The starting design was a 66-residue minibinder directed at the C-terminal domain of the DNA polymerase III beta subunit.

Target sequence: MKDIVFQLGTPDANTFVRFAKAYIDQKSLRQVLTMAHGKIDGKMLYVQGADSHRAFKLALPLLSASVEHGEFLLSPPAGLFDKRSAYVEVTAGADATTYRSLNDSITLSIEKGNYPNLDGVWELKPANKASEKLETYFSPSLLASSLKAFDQKRPVKLTFTTDRAPVLITQGSAKAIVLPVRNPDKAAT

Starting design: MKKEDLIEILKEFMRENKENLLEAFIEAQFMLDEYSDDFDEDEKEEIYEAIKDITQDIAEEMSKED

Backbone model:
């Protein structure tokens, strides 16, 4: 794979960092799941990530890109980029991801692998029949960290389908799913 | 390995692991990857579509359980 170079506005780059921090498990035994999946299609970057309990997908406008189409892995950085930088330049290589912001540069290793196709997660059909009552149980820490990735100054939409299906969380072009947990009274029996 | 046989293996695996359906959906794809040399691209796409259908079926079945 030839290196792909693109630029994001710093707020959009930091959105990616927040979602990767919340939704990607850096301790996964499946090393490719410690990466994010990136896809360039025209002027948009689509980024996805998941762990065993949650997944996210972002659509981020590109300031520039070396290609009109491409797929790659991204090794997510651990920290936010300096807001004084107007943009972040990303070099997506087969063996590493490089982020350049102001005078700083960070290069992170990639492990090669086939990233799973998450499209089926977003295509799960909601229940067509509303129940009289829908009650769903969540881990408080998982739900809280999942919500913190979003812009805290704007509301999110929560879409529930069943008490056992993941909740869909949306805000603009950002979306995520979070799995519920079993009813603790039934799990105890 | 035949396509139909792998789909049946994946169905059984995902049903046994339905309490973590996202993880099961993802792991089913890694299992398909282990047999990737046995299948052409059309067959892999068919198996992936079967994984999506199995995921939807399990989600619907779980909504009907006590």
């Amino acid at each position: 794979m030839k290196d792909i170079v693109f630029q994001l506005g710093t707020p959009d780059a930091n959105t990616f960092v927040r979602f990767a921090k919340a939704y990607i498990d850096q301790k996964s035994l499946r090393q490719v799941l410690t990466m994010a999946h990136g896809k360039i299609d025209g002027k948009m970057l689509y980024v996805q990530g998941a762990d065993s309990h949650r997944a996210f997908k972002l659509a981020l406008p590109l300031l520039s890109a070396s290609v009109e189409h491409g797929e790659f892995l991204l090794s997510p950085p651990a920290g936010l980029f300096d807001k004084r930088s107007a943009y972040v330049e990303v070099t997506a290589g087969a063996d590493a991801t490089t982020y350049r912001s102001l005078n700083d540069s960070i290069t992170l290793s990639i492990e090669k692998g086939n990233y799973p196709n998450l499209d089926g997660v977003w295509e799960l059909k909601p229940a067509n029949k509303a129940s009289e009552k829908l009650e769903t149980y969540f881990s408080p820490s998982l739900l809280a960290s999942s919500l913190k990735a979003f812009d805290q100054k704007r509301p999110v939409k929560l879409t529930f389908t069943t008490d056992r299906a993941p909740v869909l969380i949306t805000q603009g072009s950002a979306k995520a799913i979070v799995l519920p947990v079993r009813n603790p009274d039934k799990a105890a029996t | 390995m035949k396509k139909e046989d792998l789909i049946e293996i994946l169905k059984e695996f995902m049903r046994e692991n339905k309490e973590n359906l996202l993880e099961a959906f993802i792991e089913a794809q890694f299992m398909l990857d282990e047999y990737s040399d046995d299948f052409d691209e059309d067959e892999k796409e068919e198996i992936y579509e079967a994984i999506k259908d199995i995921t939807q079926d399990i989600a619907e079945e779980m909504s009907k359980e006590d």

The binder rested on two helices. Helix 2 laid Leu22, Phe25, Ile26 and Phe30 against a largely nonpolar target surface that included Leu33, Pro116, Leu118, Val121 and Leu179. Helix 3 ran along the target from Asn117 to Lys125 and reached the loop bearing Thr162 and Arg164. Salt bridges joined binder Glu19 to target Arg164 and Arg182, Glu27 to Arg30, and Lys52 to Glu123. All structures and binding changes described here were computed, and none was observed in an experiment.

## Candidate 1: Lys52Tyr

Binder Lys52, in helix 3, lay against target Gly120 and formed a salt bridge with Glu123. With Lys52Tyr, predicted affinity fell far below that of the starting design, which remained the running best. The model could not place the mutant reliably. Tyrosine gave up the positive charge, and its ring may have fitted poorly where the helix passed close to the target backbone.

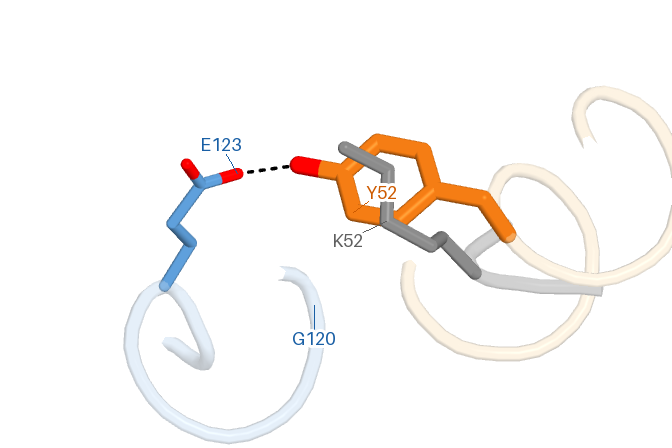
Lys52Tyr near target Gly120 and Glu123, with the old side chain gray, the new one orange and target residues blue. Only one of the repeated predictions is pictured each time, with dashes for its possible hydrogen bonds; the text goes by what most predictions agree on, which may be fewer bonds.

## Candidate 2: Phe30Asp

Binder Phe30, in helix 2, packed against target Arg30, Val32, Leu33 and Pro116. Once it became aspartate, the binder was expected to grip far more loosely, and the mutation was dropped. No dependable bound arrangement emerged. A small carboxylate probably could not cover this nonpolar patch and would be costly to bury, even near an arginine.

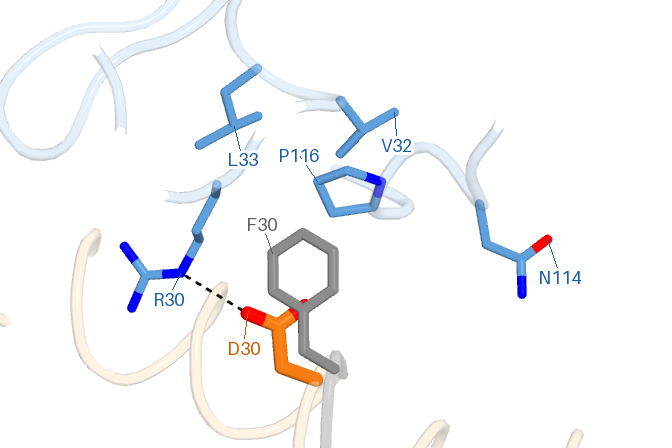
Phe30Asp with target Arg30, Val32, Leu33 and Pro116.

## Candidate 3: Leu21Pro

Binder Leu21, at the start of helix 2, only grazed target Leu179. Leu21Pro was predicted to bind better and became the running best. The proline settled against Leu179, and binder Asp33 gained a hydrogen bond to target Asn114. Proline is well tolerated in the first turn of a helix, where its rigid ring may have steadied the backbone while adding a nonpolar contact.

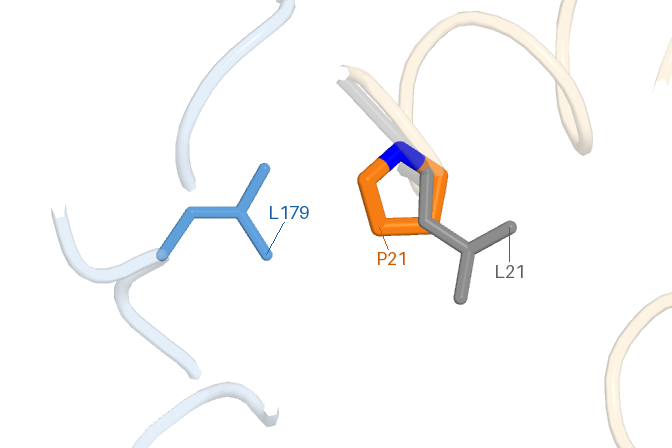
Leu21Pro beside target Leu179.

## Candidate 4: Pro21Leu + Gln29Leu + Tyr48Asn

Binder Pro21 rested on target Leu179. Gln29, in helix 2, touched target Pro116 and Asn117 and hydrogen-bonded to the latter's backbone. Tyr48, in helix 3, made hydrogen bonds to target Asn117 and the Gly120 backbone. Modelling of the combined mutations suggested much poorer binding, and they were discarded.

Binder Leu29 kept the packing but could not hydrogen-bond, while Asn48 and Leu21 scarcely reached the target. Binder Ile26 also slipped off target Leu33 and Pro116. Lost polar contacts and the removal of the proline may both have contributed.

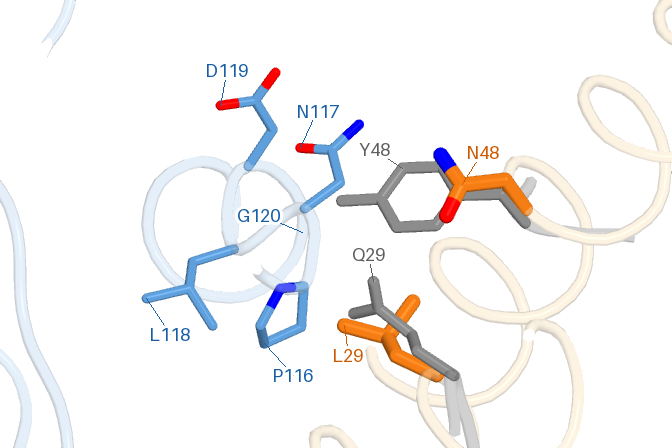
Gln29Leu and Tyr48Asn along the target stretch from Pro116 to Gly120.

## Candidate 5: Ser63Asp

Binder Ser63, near the end of helix 3, lay against target Thr162. The Ser63Asp form performed on a par with the running best in the prediction and was not retained. The aspartate hydrogen-bonded to Thr162 and also touched target Ala127. At this peripheral site, the new bond may only have repaid the cost of drawing a carboxylate out of water.

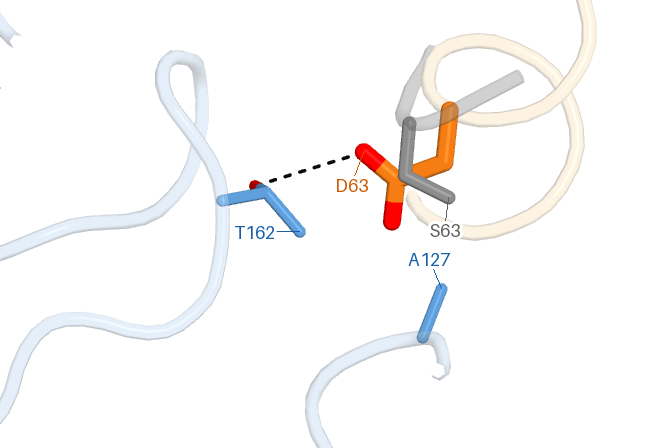
Ser63Asp near target Ala127 and Thr162.

## Candidate 6: Ala59Ile

Binder Ala59, in helix 3, made no lasting contact with the target. With Ala59Ile, computed affinity improved, and this candidate became the running best, carrying Pro21 as well. Isoleucine reached target Leu124 and Ala165, apparently filling a nonpolar gap that alanine was too short to span. The gain came even though binder Asp33 lost its hold on target Asn114.

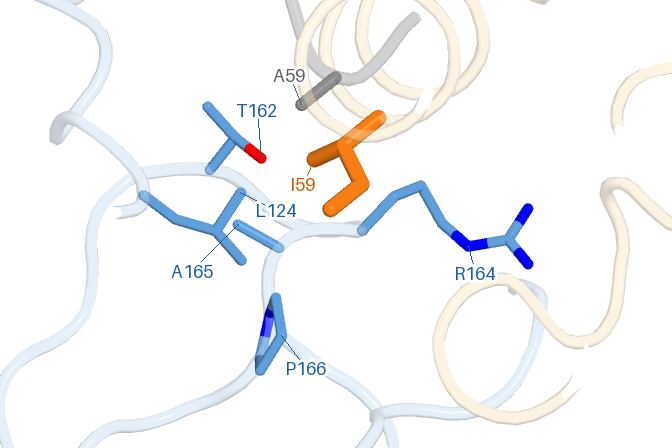
Ala59Ile among target Leu124, Arg164, Ala165 and Pro166.

## Candidate 7: Phe30His

Binder Phe30 covered target Arg30, Val32, Leu33 and Pro116. With histidine in its place, the modelled grip was far looser, and the phenylalanine stayed. Histidine held only Arg30 and left the nonpolar residues. Taken with the aspartate result, this suggested that the site needed a large hydrophobic face, which a smaller, polar ring could not supply.

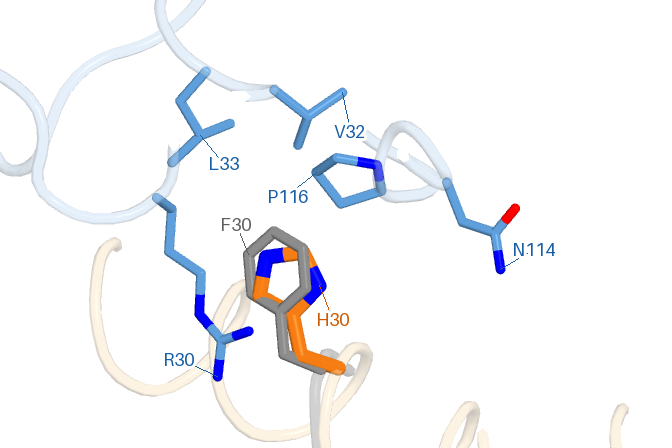
Phe30His with target Arg30, Val32, Leu33 and Pro116.

## Candidate 8: Gln56Glu

Binder Gln56, in helix 3, packed against target Leu124 and hydrogen-bonded to the backbone of Lys125. Gln56Glu was predicted to bind about as well as the running best and was set aside. Glutamate preserved both interactions and added packing on Lys125, though without a salt bridge, while binder Ser63 lost packing on target Thr162. The near-identical shape probably mattered more than the charge.

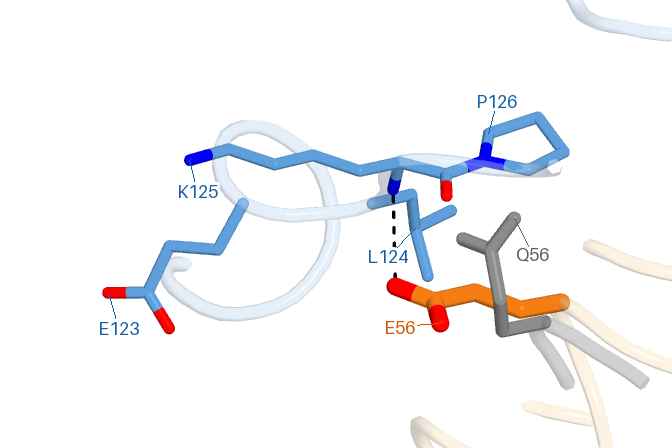
Gln56Glu beside target Leu124, Lys125 and Pro126.

## Candidate 9: Leu22Phe

Binder Leu22, in helix 2, nestled among target His53, Arg54, Ile177 and Leu179. The calculation for Leu22Phe suggested poorer binding, so the leucine was kept. The ring spread onto target Ala50, Ser52, Ala55 and Val121 but left Leu179. Binder Phe25 lost target Val121, and binder Ile26 lost target Leu33. The larger residue seemed to win its contacts by displacing its neighbours.

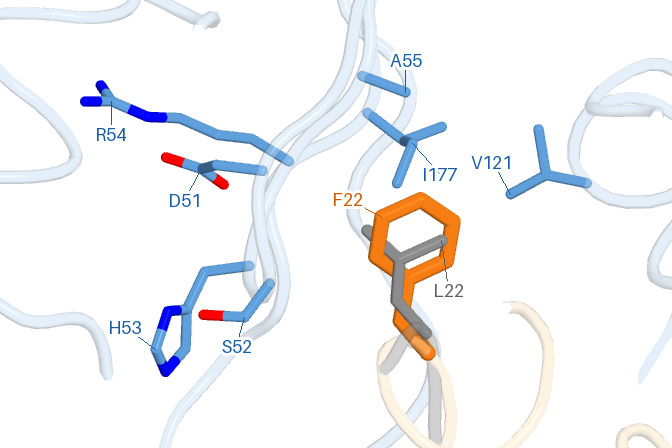
Leu22Phe among target Ser52, His53, Arg54, Val121 and Ile177.

## Candidate 10: Lys52Ile + Gln56His + Glu65Asn

In helix 3, binder Lys52 paired with target Glu123, Gln56 engaged target Leu124 and the Lys125 backbone, and Glu65 brushed target Lys186. The triple mutant was expected to perform worse than the running best and was not carried forward.

Ile52 still touched target Gly120 but lacked the salt bridge, His56 lost the hydrogen bond and most of its packing, and Asn65 had no stable contact. The missing salt bridge echoed Lys52Tyr, although its share of the loss could not be separated.

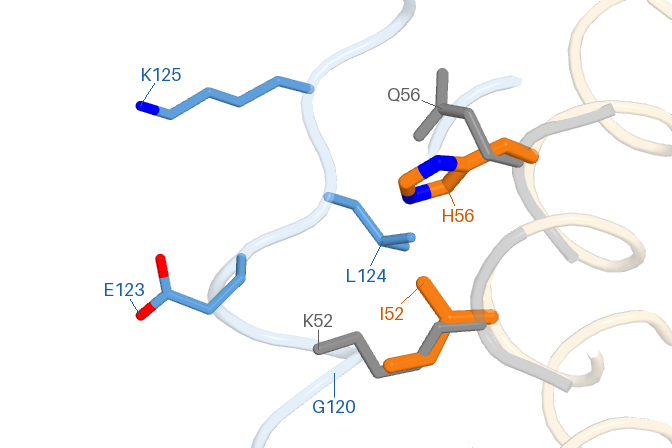
Lys52Ile and Gln56His near target Gly120, Glu123, Leu124 and Lys125.

## Candidate 11: Asp66Asn

Asp66, the binder's last residue, made only glancing contact with target Lys186. With Asp66Asn, predicted affinity was essentially retained, and the running best stood. Asparagine touched the lysine just as lightly, so the charge on this loose end probably contributed little in this design.

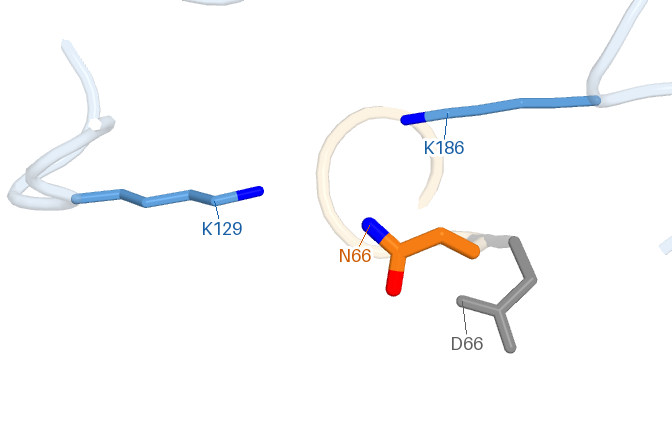
Asp66Asn near target Lys129 and Lys186.

## Candidate 12: Pro21Leu + Gln56Asn + Ile59Tyr

Binder Pro21 lay on target Leu179, Gln56 on Leu124 and the Lys125 backbone, and Ile59 on Leu124 and Ala165. Once all were mutated, the binder was predicted to hold the target more loosely, and the set was discarded.

Leu21 made no persistent contact, and Asn56 kept the backbone hydrogen bond but lost its packing. Tyr59 extended to target Arg164 and Pro166, while binder Ser63 lost its hydrogen bond to target Thr162. The tyrosine may have crowded the site, but removing the proline could also account for the decline.

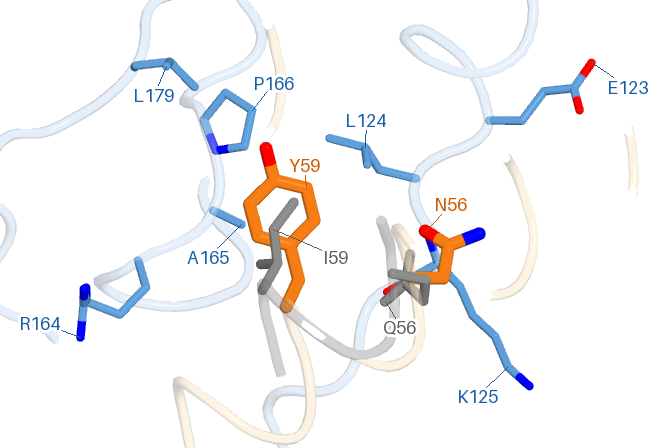
Gln56Asn and Ile59Tyr near target Leu124, Lys125, Arg164, Ala165 and Pro166.

## Candidate 13: Asn20Val

Binder Asn20, in the loop before helix 2, lightly touched target Ser52, His53 and Leu179. In the model, Asn20Val bound about equally well, and it was not adopted. Valine made no regular contact, while binder Glu23 gained a hydrogen bond to target Ser52. There was apparently little to lose at this position.

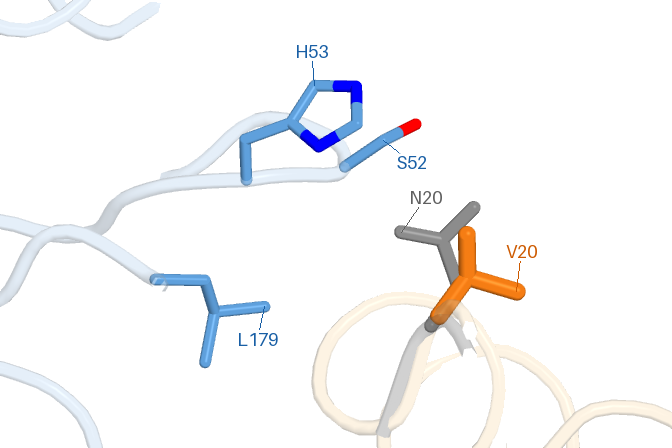
Asn20Val near target Ser52, His53 and Leu179.

## Candidate 14: Gln29Asn + Asp33Ile + Gln56Leu

Binder Gln29 touched target Pro116 and hydrogen-bonded to the Asn117 backbone, Asp33 skimmed target Asn114, and Gln56 engaged target Leu124 and the Lys125 backbone. The calculation suggested roughly unchanged binding, and the running best was kept.

Asn29 largely withdrew, whereas Ile33 packed on target Asn114 and Pro116, and Leu56 on Leu124, Lys125 and Pro126. Binder Glu60 gained contacts with target Pro126 and Ala127, while Ile26 lost Leu33 and Pro116. The new contacts plausibly offset the lost ones, including the glutamines' hydrogen bonds.

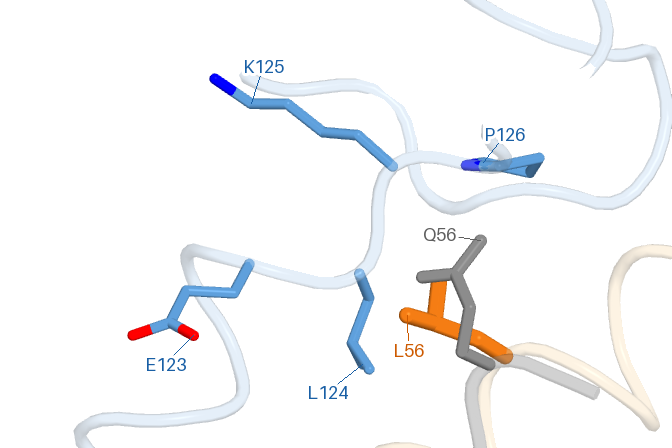
Gln56Leu beside target Leu124, Lys125 and Pro126.

## Candidate 15: Glu23Gln + Phe25Val + Ile26Val

In helix 2, binder Glu23 rested on target Ser52, Phe25 on Gly120 and Val121, and Ile26 on Leu33, Pro116 and Leu118. This form was predicted to perform far worse than the running best and was dropped.

Val25 kept only target Val121, Val26 kept only Pro116, and Gln23 hardly met Ser52. Binder Tyr48 also lost its hydrogen bonds to target Asn117 and Gly120. Shrinking two central hydrophobic residues was the likeliest cause, though neither mutation was tested alone.

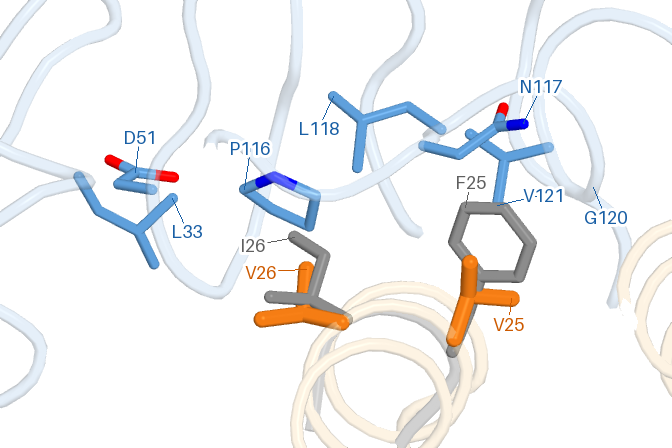
Phe25Val and Ile26Val near target Leu33, Pro116, Leu118, Gly120 and Val121.

## Candidate 16: Glu23Gly

Binder Glu23 leaned on target Ser52. With Glu23Gly, computed affinity stayed about level, and the running best was unchanged. Glycine scarcely touched the serine, but binder Asn20 moved onto it. Binder Asp66 also came near the like-charged target Asp163. The glutamate side chain appeared dispensable, which pointed further to the valines as the source of the preceding loss.

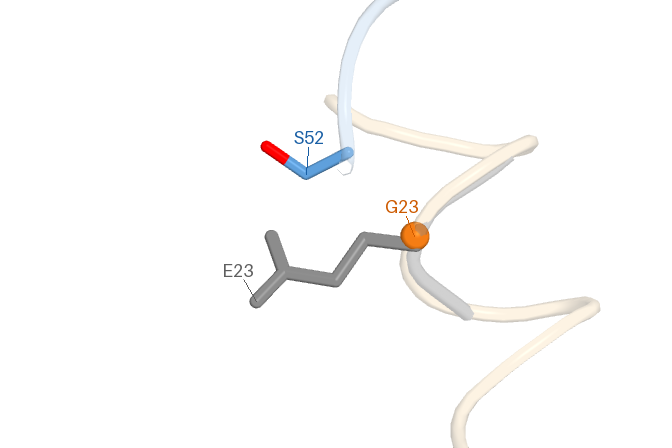
Glu23Gly beside target Ser52.

## Candidate 17: Glu19Trp + Tyr48Ser + Ser63Asp

In the running best, binder Glu19 formed a salt bridge with target Arg164, Tyr48 hydrogen-bonded to target Asn117 and Gly120, and Ser63 hydrogen-bonded to target Thr162. With these mutations the binder was expected to grip more tightly, and it became the running best.

Trp19 found no stable contact, and Ser48 only brushed target Asn117. Asp63 kept the bond to Thr162 and added others to the backbone of target Asp163 and Arg164, despite the nearby negative charge of Asp163. Binder Phe25 gained target Leu118, Asn20 gained Leu179 and Asp33 regained Asn114, while Pro21 left Leu179 and Ile26 left Leu33 and Pro116.

Firmer anchoring of the end of helix 3 may have helped, but Ser63Asp alone had made no clear difference in an earlier background. The contacts did not fully explain the gain, and no single mutation could be credited.

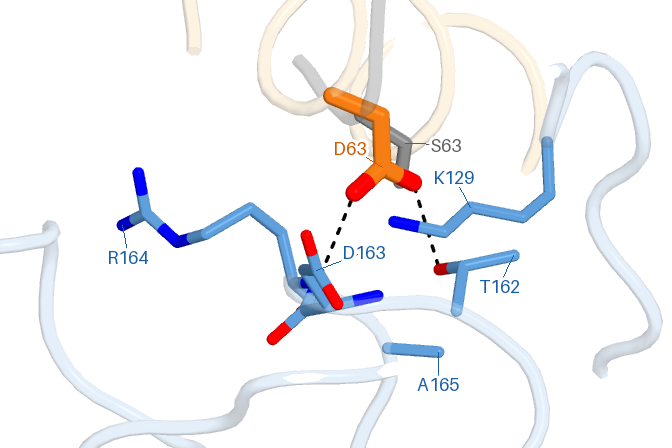
Ser63Asp near target Thr162, Asp163, Arg164 and Ala165.

## The final design

The best design overall combined Glu19Trp, Leu21Pro, Tyr48Ser, Ala59Ile and Ser63Asp. It was predicted to bind far better than the starting design, with a confidently modelled interface in which binder Asp66 formed salt bridges with target Arg164 and Arg182.

Final sequence: MKKEDLIEILKEFMRENKWNPLEAFIEAQFMLDEYSDDFDEDEKEEISEAIKDITQDIIEEMDKED

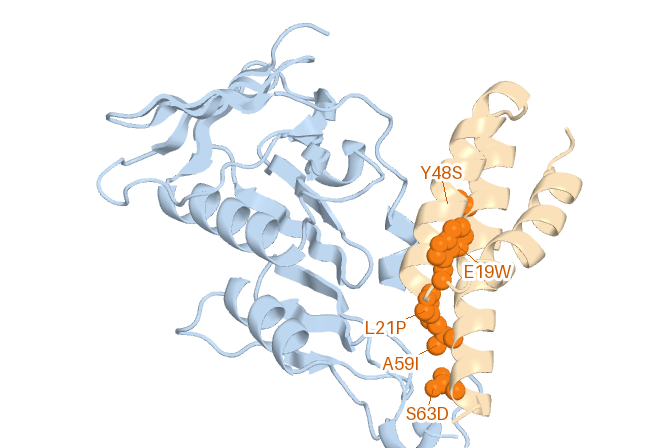
The final complex, with the target pale blue, the binder pale orange and the side chains that differ from the start as orange spheres.

## What the predictions favored

The predictions favored a well-fitted hydrophobic face on binder helix 2: phenylalanine at 30 over target Val32, Leu33 and Pro116, leucine at 22 against His53, Arg54 and Leu179, and probably full-sized residues at 25 and 26 around Leu118 and Val121. Proline suited the helix's start at 21, perhaps through its backbone shape, since its own contact did not persist.

On helix 3, they favored lysine at 52 opposite target Glu123 and isoleucine at 59 beside Ala165. Position 56 accepted glutamine or glutamate, and leucine in one combination, all long enough to pack on target Leu124. Aspartate at 63 suited the target's Thr162 loop, although a predicted gain appeared only alongside other mutations. Binder positions 20, 23 and 66 tolerated the substitutions tried, and neither the Glu19 salt bridge nor the Tyr48 hydrogen bonds were indispensable.

The changes to avoid were polar residues at binder position 30, extra bulk at 22, loss of the lysine at 52, and probably the joint shortening of 25 and 26. Added contacts were no guarantee of better predicted binding, especially when they came at the expense of neighbouring side chains.